# Design review: a minibinder for a Flavobacteriaceae GxxExxY protein

The binder covers a largely helical patch of this GxxExxY protein from Flavobacteriaceae, along with neighboring loops. The surface mixes charged side chains and histidines with a few hydrophobic residues, and the 88-residue minibinder meets it mainly through its second and third helices.

Target sequence: MSYSREQIEEKIELTIDELYEKDSEIIFETYNLHERSITHRFALYLEKHFADQDYVVDVEYNRMLNDYGEDIIGNEIGKRLDFEKYGKEASAVYPDVIVHKRNTTDNLLEIEMKMQWKNSKKEFDLIKINEYLSQLDYQFGVYLELAENRNECQVNFGPFEIN

Starting binder: MKKKEDMTYEEAKEELLKNIKEAKKTIKEDPKKEFPLLRMLSVSFDVVDDGIDYMLEEGEEVPKEDIKLRQKADDAIKEVVEEGDKAQ

Backbone model:
């Protein structure tokens, strides 16, 4: 509990600032890059804001599968959601970006990113955030909407009302 | 490269696997090619990613090889981004 919500929000806002300053060409929809490319660039810039605390930033982290697609033990340390009630296997549900300490239950921040120029469903992303907060005790869950213009980007903290 | 609407899911899987191998090789040889390689990966990865998400939303079983391919694509993108950033 070393961070306030305001400190987390500031770190995210600074990260977005850096992304738009350095990587504006990949933000615009005319480049048609996969969302994961943008996500990895964002994570690269986010990491510096946690460098003094042993937190790591991971993208699409679900190390429940090894290099051969075999399940391994990850849920024992609180890293894998149970999505059975939504009819989904946990091995296929990944967070966009997390800030955490690997191999521990110290789960600081979970972010689901939406690029407004991409066709994706918001409702499932909000459900994921709520479940990371409730099942895995993430301290903060954020729905991040990236827009073509930096000033239209939105940072919204969960939990979210789904109905 | 084919546009997203012109590519079947099975075609995208084959193309993505090929492009992953090319991207990982090329970025090591020429890190300044980060964005061209990210563009090369994007179309087929979008189709594969969308197809897996569709199966998950419909409650269908996603083949483990498809999940692994998505993970390999993500790992390749990470490598391309990291190598490209180091060269800057």

All structures and outcomes here are model predictions, and none has been checked by experiment. Each design is built on and compared with the reference, the best design so far, which is initially the starting binder. Changes always refer to binder residues.

## L56Q

L56Q is classed as neutral for predicted affinity. Leu56, on helix 2, rests against the target's Ala92, whereas the polar glutamine only grazes it. This small hydrophobic contact seems to contribute little, and the reference stays.

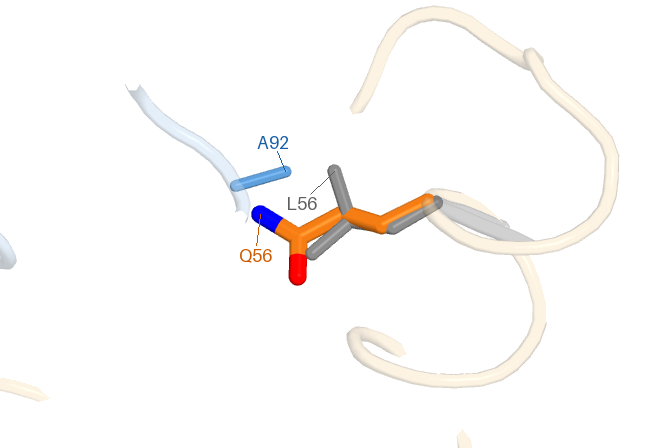
L56Q near target Ala92, with the old binder laid onto the new pose; in close-ups the old side chain is gray, the new one orange and target residues blue. Here and below, any dashes link polar atoms that lie close in one sampled model; the text follows the consensus of the predictions, so the two can differ.

## R39K, F45L and E57P

In predicted binding, R39K with F45L and E57P is neither a gain nor a loss. All lie on helix 2. Lys39 trades arginine's contact with target Leu33 for contact with Tyr31, including a hydrogen bond to its backbone. Leu45 keeps the target's His34 but loses Arg36, and Pro57 gives up the salt bridge to target Lys121. That bridge looks dispensable, though the new contacts could mask a cost. The changes are not kept.

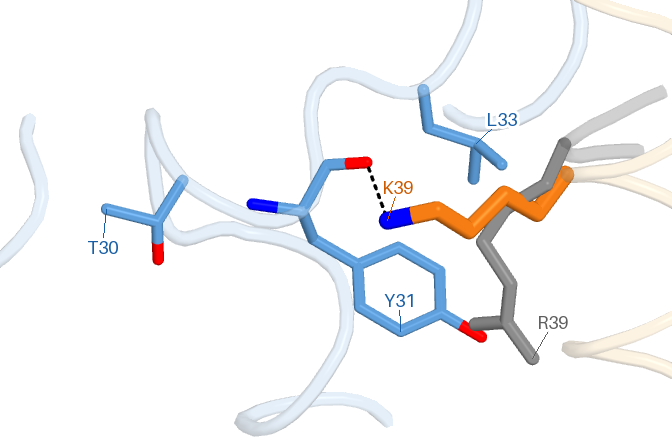
R39K with target Thr30, Tyr31 and Leu33.

## E34Q and F45S

E34Q with F45S is a predicted setback. No reliable binding pose emerges, and the reference stays. In the reference, helix 2 uses Glu34 for a salt bridge to target Arg41 and Phe45 to cover target His34 and Arg36. Glutamine removes the charge and serine the broad nonpolar face; either could be responsible.

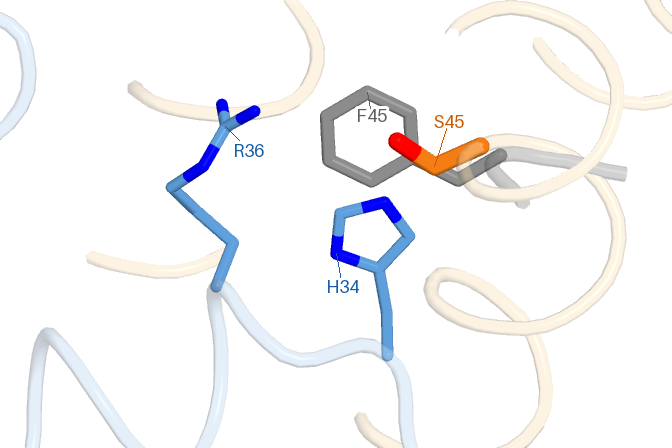
F45S laid onto the earlier design's pose, with target His34 and Arg36.

## F45P, R70L and K78Q

The modeled complex suggests that F45P, R70L and K78Q together leave binding about the same. Pro45 only skims target Arg36, and Gln78 on helix 3 retains little of lysine's contact with target His40. Leu70 gives up a hydrogen bond to the target's Ala92 backbone, but removes a positive charge near Arg36 and settles against Tyr61. The pose shifts, and gains may offset losses. The reference is unchanged.

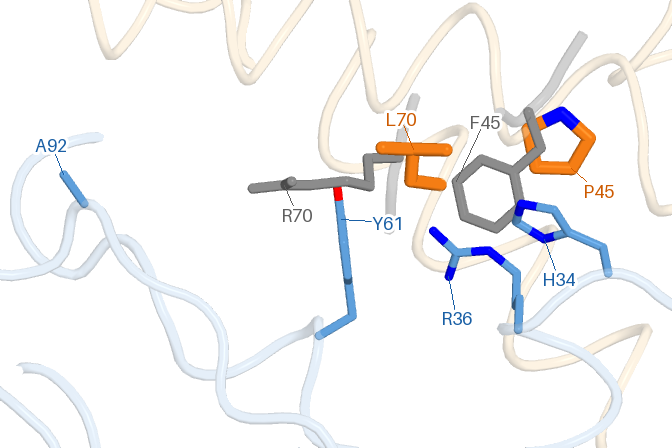
R70L and F45P with target His34, Arg36, Tyr61 and Ala92.

## I77V

The I77V change is expected to be neutral for binding. Ile77, on helix 3, sits against the target's Arg36, Ser37 and His40. Valine, one carbon smaller, loses Ser37 but keeps the others, so a smaller branched side chain apparently suffices. The reference retains isoleucine.

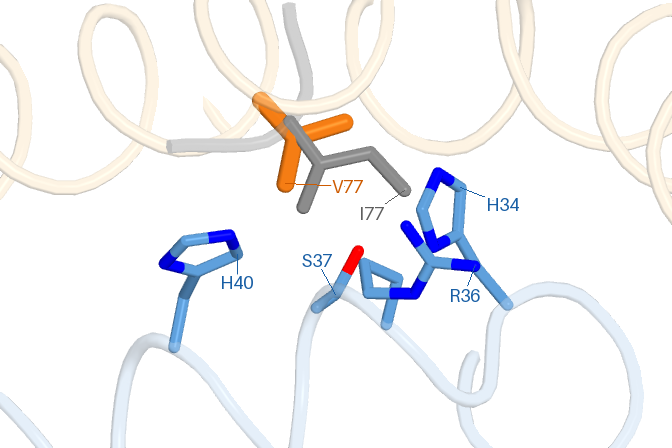
I77V with target His34, Arg36, Ser37 and His40.

## E61Q

The E61Q variant is predicted to bind about as well as the reference. Glu61, in a binder loop, lies near the like-charged target Glu89, while glutamine makes no lasting contact. Any repulsion is probably weak at this edge of the site, and the change is not kept.

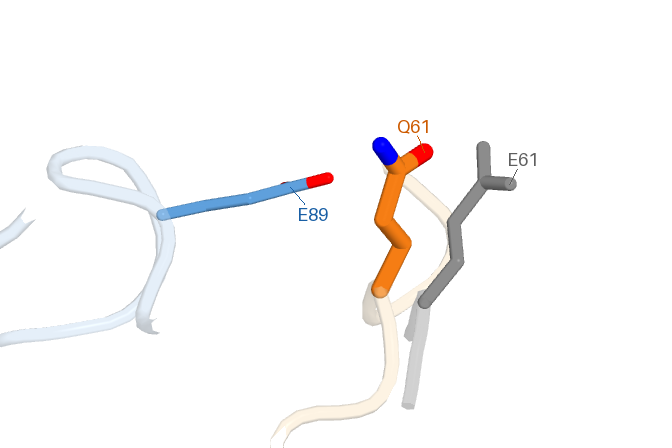
E61Q with target Glu89.

## V43R, L56S and K68E

V43R, L56S and K68E together count as affinity-neutral in the prediction. Position 43 on helix 2 has no persistent target contact as valine or arginine. Ser56 only brushes the target's Glu89 and Ala92, and Glu68 on helix 3 loses lysine's contact with target Asp67. These positions appear peripheral, and the reference stays.

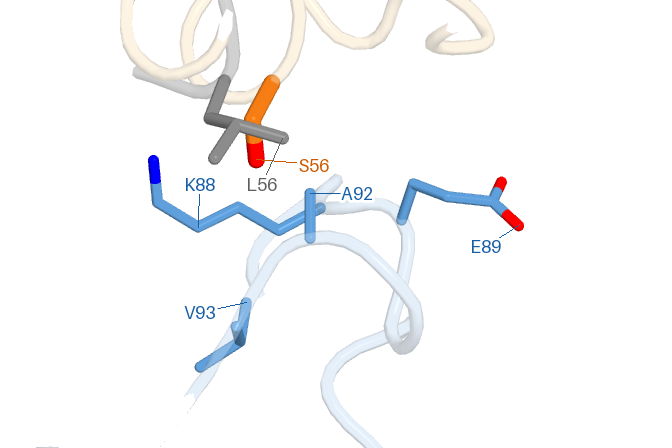
L56S with target Lys88, Glu89, Ala92 and Val93.

## D74Y and K78H

For predicted binding, D74Y with K78H is a large step backward. The design has no dependable pose and is dropped. In the reference, Asp74 on helix 3 forms a salt bridge with target Arg36 and a hydrogen bond with His40, which the binder's Lys78 also touches. A bulky, uncharged tyrosine plausibly disrupts this arrangement, though His78 may share the blame.

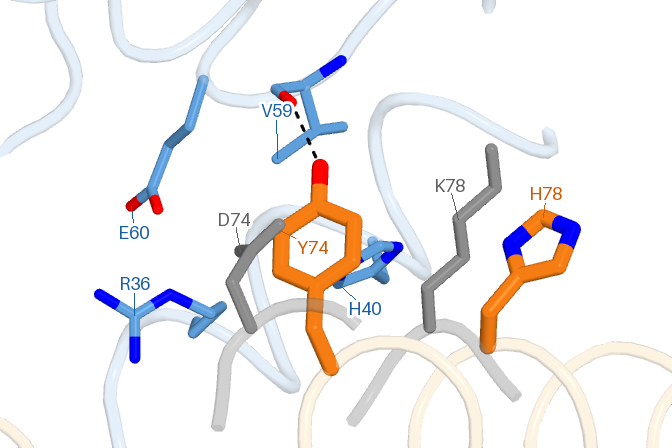
D74Y and K78H with target Arg36, His40, Val59 and Glu60.

## D85E

D85E is a predicted improvement. Asp85, late in helix 3, merely lies against target Leu44. Glutamate keeps that contact and adds salt bridges to the target's Lys22 and Arg41, probably because its extra methylene brings the carboxylate within reach. The gain comes despite the loss of the bridge between binder Asp49 and target Arg36. This design becomes the reference.

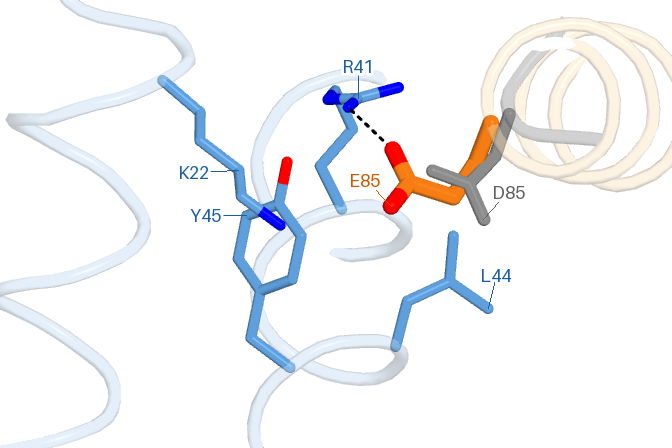
D85E with target Lys22, Arg41, Leu44 and Tyr45.

## F35Y, Q71R and Q88R

Modeling suggests that F35Y, Q71R and Q88R together tighten binding. On helix 2, Phe35 lies against target Ile26 and Tyr31. Tyrosine lies against Glu25 and Ile26, and adds hydrogen bonds to Asp23 and the Lys22 backbone, as its hydroxyl allows. At the binder's C-terminus, Gln88 only grazes target Arg41, while Arg88 forms a salt bridge with Asp23 despite the like charge of Arg41 nearby.

Arg71 on helix 3 loses glutamine's hydrogen bond to target Asn62 and its contact with Arg63. The binder's Asp49 regains its bridge to Arg36. The new bonds around target Asp23 are a plausible source of the gain, but no change is isolated. All three enter the reference.

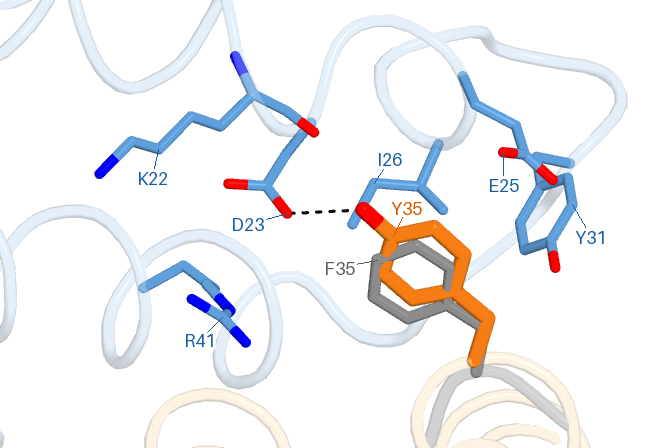
F35Y with target Lys22, Asp23, Glu25, Ile26, Tyr31 and Arg41.

## Y35F, K68R and V81I

The combination of Y35F, K68R and V81I is predicted to hurt binding badly. Phe35 stays against target Glu25 and Ile26 but loses the hydrogen bonds to Asp23 and Lys22. Arg68 loses an already faint contact with target Asp67. On helix 3, Ile81 keeps valine's contacts with target His40 and Arg41 and adds Ser37. The missing hydroxyl is a reasonable suspect, although the design does not test it alone. The reference stays.

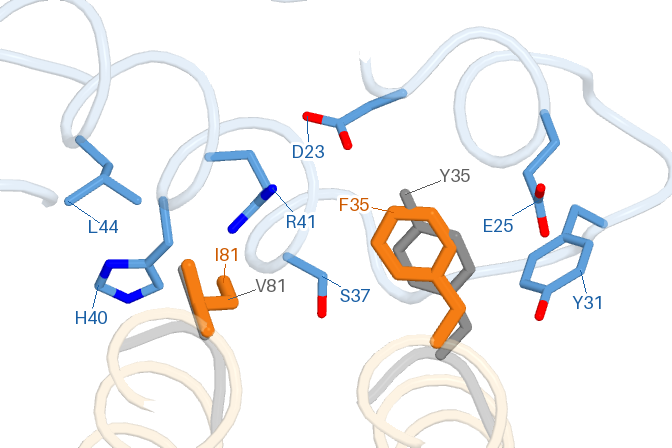
Y35F and V81I with target Asp23, Glu25, Tyr31, Ser37, His40, Arg41 and Leu44.

## D46G and V81I

The variant with D46G and V81I is expected to bind better. Position 46 on helix 2 hardly meets target His34 as either residue, and Ile81 contacts His40 and Arg41 as valine does. Elsewhere, binder Arg71 gains a hydrogen bond to the target's Val59 backbone and Leu56 meets Tyr94, while some contacts with Leu33 and His34 disappear.

The local contacts do not explain the gain, and neither change can be credited alone. Isoleucine at 81 is evidently acceptable, which points toward Y35F or K68R as the previous design's problem. Both changes join the reference.

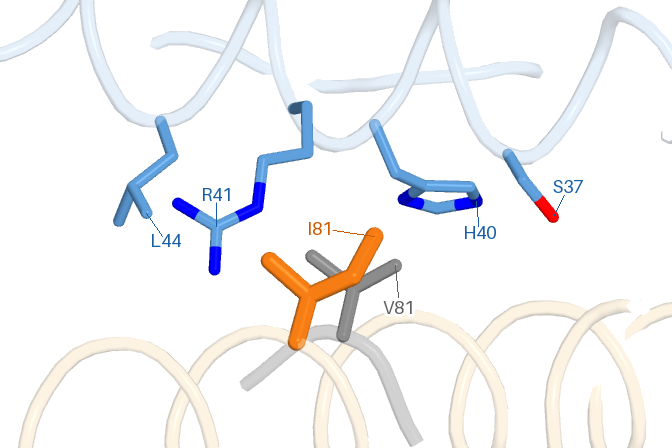
V81I with target Ser37, His40, Arg41 and Leu44.

## R71K, I77N and E85W

R71K, I77N and E85W together are classed as sharply reducing predicted affinity. No trustworthy pose is found, and the design is discarded. In the reference, Arg71 hydrogen bonds to the backbone of target Val59 and Glu60, Ile77 rests on Ser37 and His40, and Glu85 pairs with Lys22 and Arg41. Lysine offers fewer donors, asparagine is polar, and tryptophan cannot form salt bridges, so helix 3 may be weakened at several points.

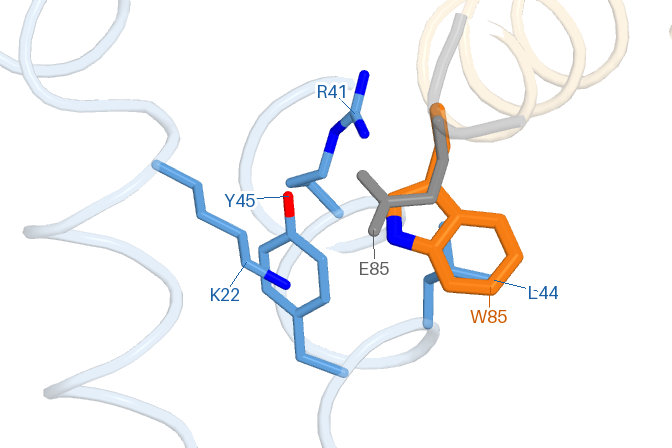
E85W with target Lys22, Arg41, Leu44 and Tyr45.

## F45Q

F45Q is a step back in computed binding. Glutamine keeps contact with target His34 but loses Arg36. Farther away, binder Arg71 loses its hydrogen bonds to the target backbone and Glu85 its bridge to Lys22. Leucine and proline also give up most or all of the Arg36 contact, yet appear in neutral designs, so nonpolar character may matter more than the ring itself. Those designs carry other changes on an earlier reference, making this tentative. Phe45 stays.

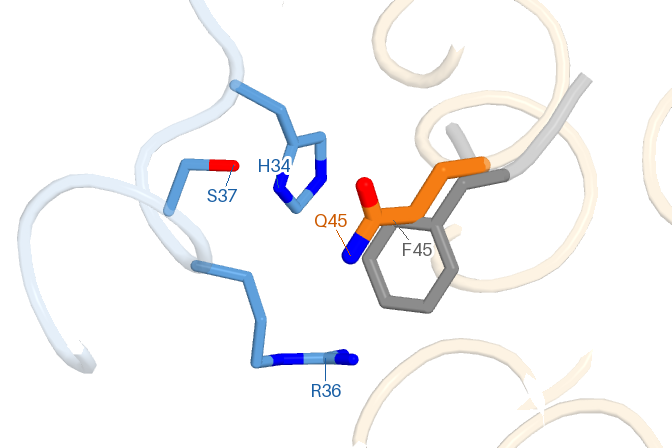
F45Q with target His34, Arg36 and Ser37.

## R71E and E85Q

R71E with E85Q is a major predicted setback. Glu71 cannot donate arginine's hydrogen bonds to the backbone of target Val59 and Glu60, and lies against Arg63 and Met64 instead. Gln85 keeps target Leu44 and hydrogen bonds to Tyr45, but loses the salt bridges to Lys22 and Arg41. The pose shifts, and new bridges from binder Arg39 to target Glu25 and Glu29 apparently fail to compensate. Neither change is kept.

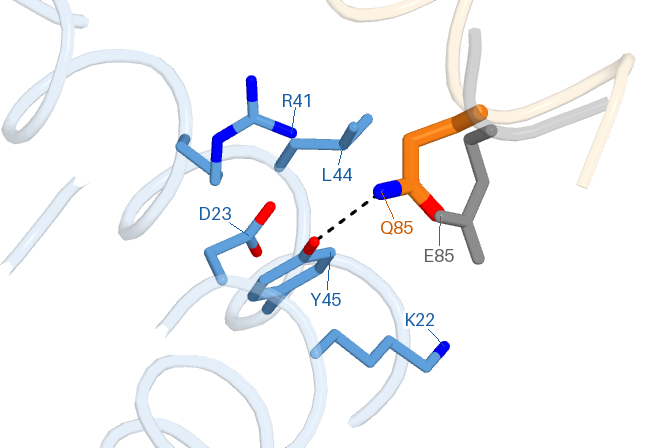
E85Q with target Lys22, Asp23, Arg41, Leu44 and Tyr45.

## F45V, D74E and R88E

The model suggests that F45V, D74E and R88E together greatly loosen binding. No pose can be assigned with confidence, and the reference stays. Valine offers less surface than Phe45 to target His34 and Arg36. Glu74 keeps the charge but may be too long for aspartate's place between target Arg36 and His40. Glu88 would face target Asp23 with a like charge where arginine forms a salt bridge. Their effects cannot be separated.

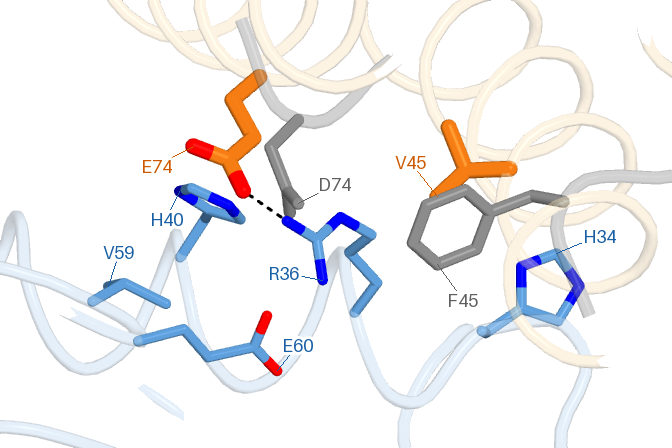
D74E and F45V with target His34, Arg36, His40, Val59 and Glu60.

## D74N, I77L and I81E

Together, D74N, I77L and I81E are predicted to hurt binding. Asn74 hydrogen bonds to target Arg36 and His40 but cannot form aspartate's salt bridge. Leu77 keeps His40 and exchanges Ser37 for Arg36. Glu81 still lies against target His40 and Arg41, adding a hydrogen bond to the Arg41 backbone. With most contacts preserved, the cost may come from neutralizing position 74 or placing a charge at hydrophobic position 81. The design is not kept.

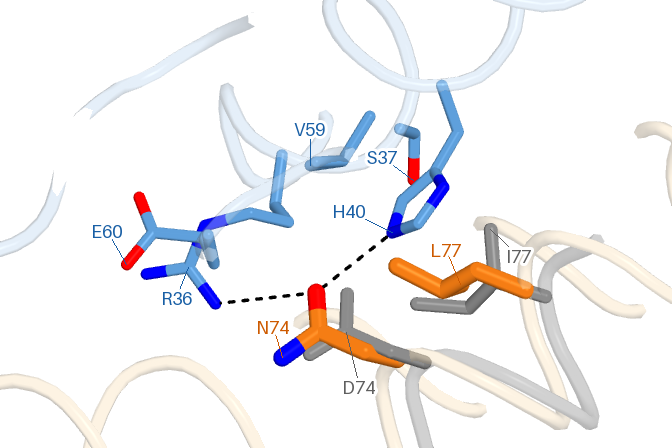
D74N and I77L with target Arg36, Ser37, His40, Val59 and Glu60.

## What the target asks of a binder

The best design carries F35Y, D46G, Q71R, V81I, D85E and Q88R. It has a confidently modeled interface and is predicted to bind far better than the starting binder.

Final binder: MKKKEDMTYEEAKEELLKNIKEAKKTIKEDPKKEYPLLRMLSVSFGVVDDGIDYMLEEGEEVPKEDIKLRRKADDAIKEVIEEGEKAR

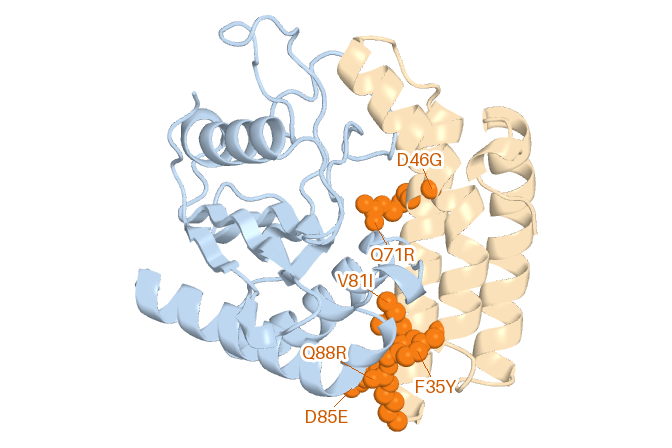
The whole final complex, with the target pale blue, the binder pale orange and side chains that differ from the start as orange spheres.

The predictions favor acidic side chains facing the target's basic residues. Binder Glu85, which reaches Lys22 and Arg41, is the only gain traced to a single change. Asp74 engages target Arg36 and His40, and every design replacing it fares worse, though always alongside other changes. Binder Glu34 and Asp49 also pair with Arg41 and Arg36, respectively.

They also favor hydrogen bond donors at the edges: binder Tyr35 and Arg88 toward target Asp23, and Arg71 toward the Val59 and Glu60 backbone. The evidence for these comes from combined changes. Between them, nonpolar side chains are preferred, with Phe45 over target His34 and Arg36, isoleucine or valine at 77, and Ile81 against His40 and Arg41.

Binder positions 43, 56, 57 and 61 appear tolerant in the starting background. The predictions argue against glutamine at 45 and, less directly, against polar residues at 77 or 81, resizing or neutralizing Asp74, removing the charge at 85, and placing acids at 71 or 88.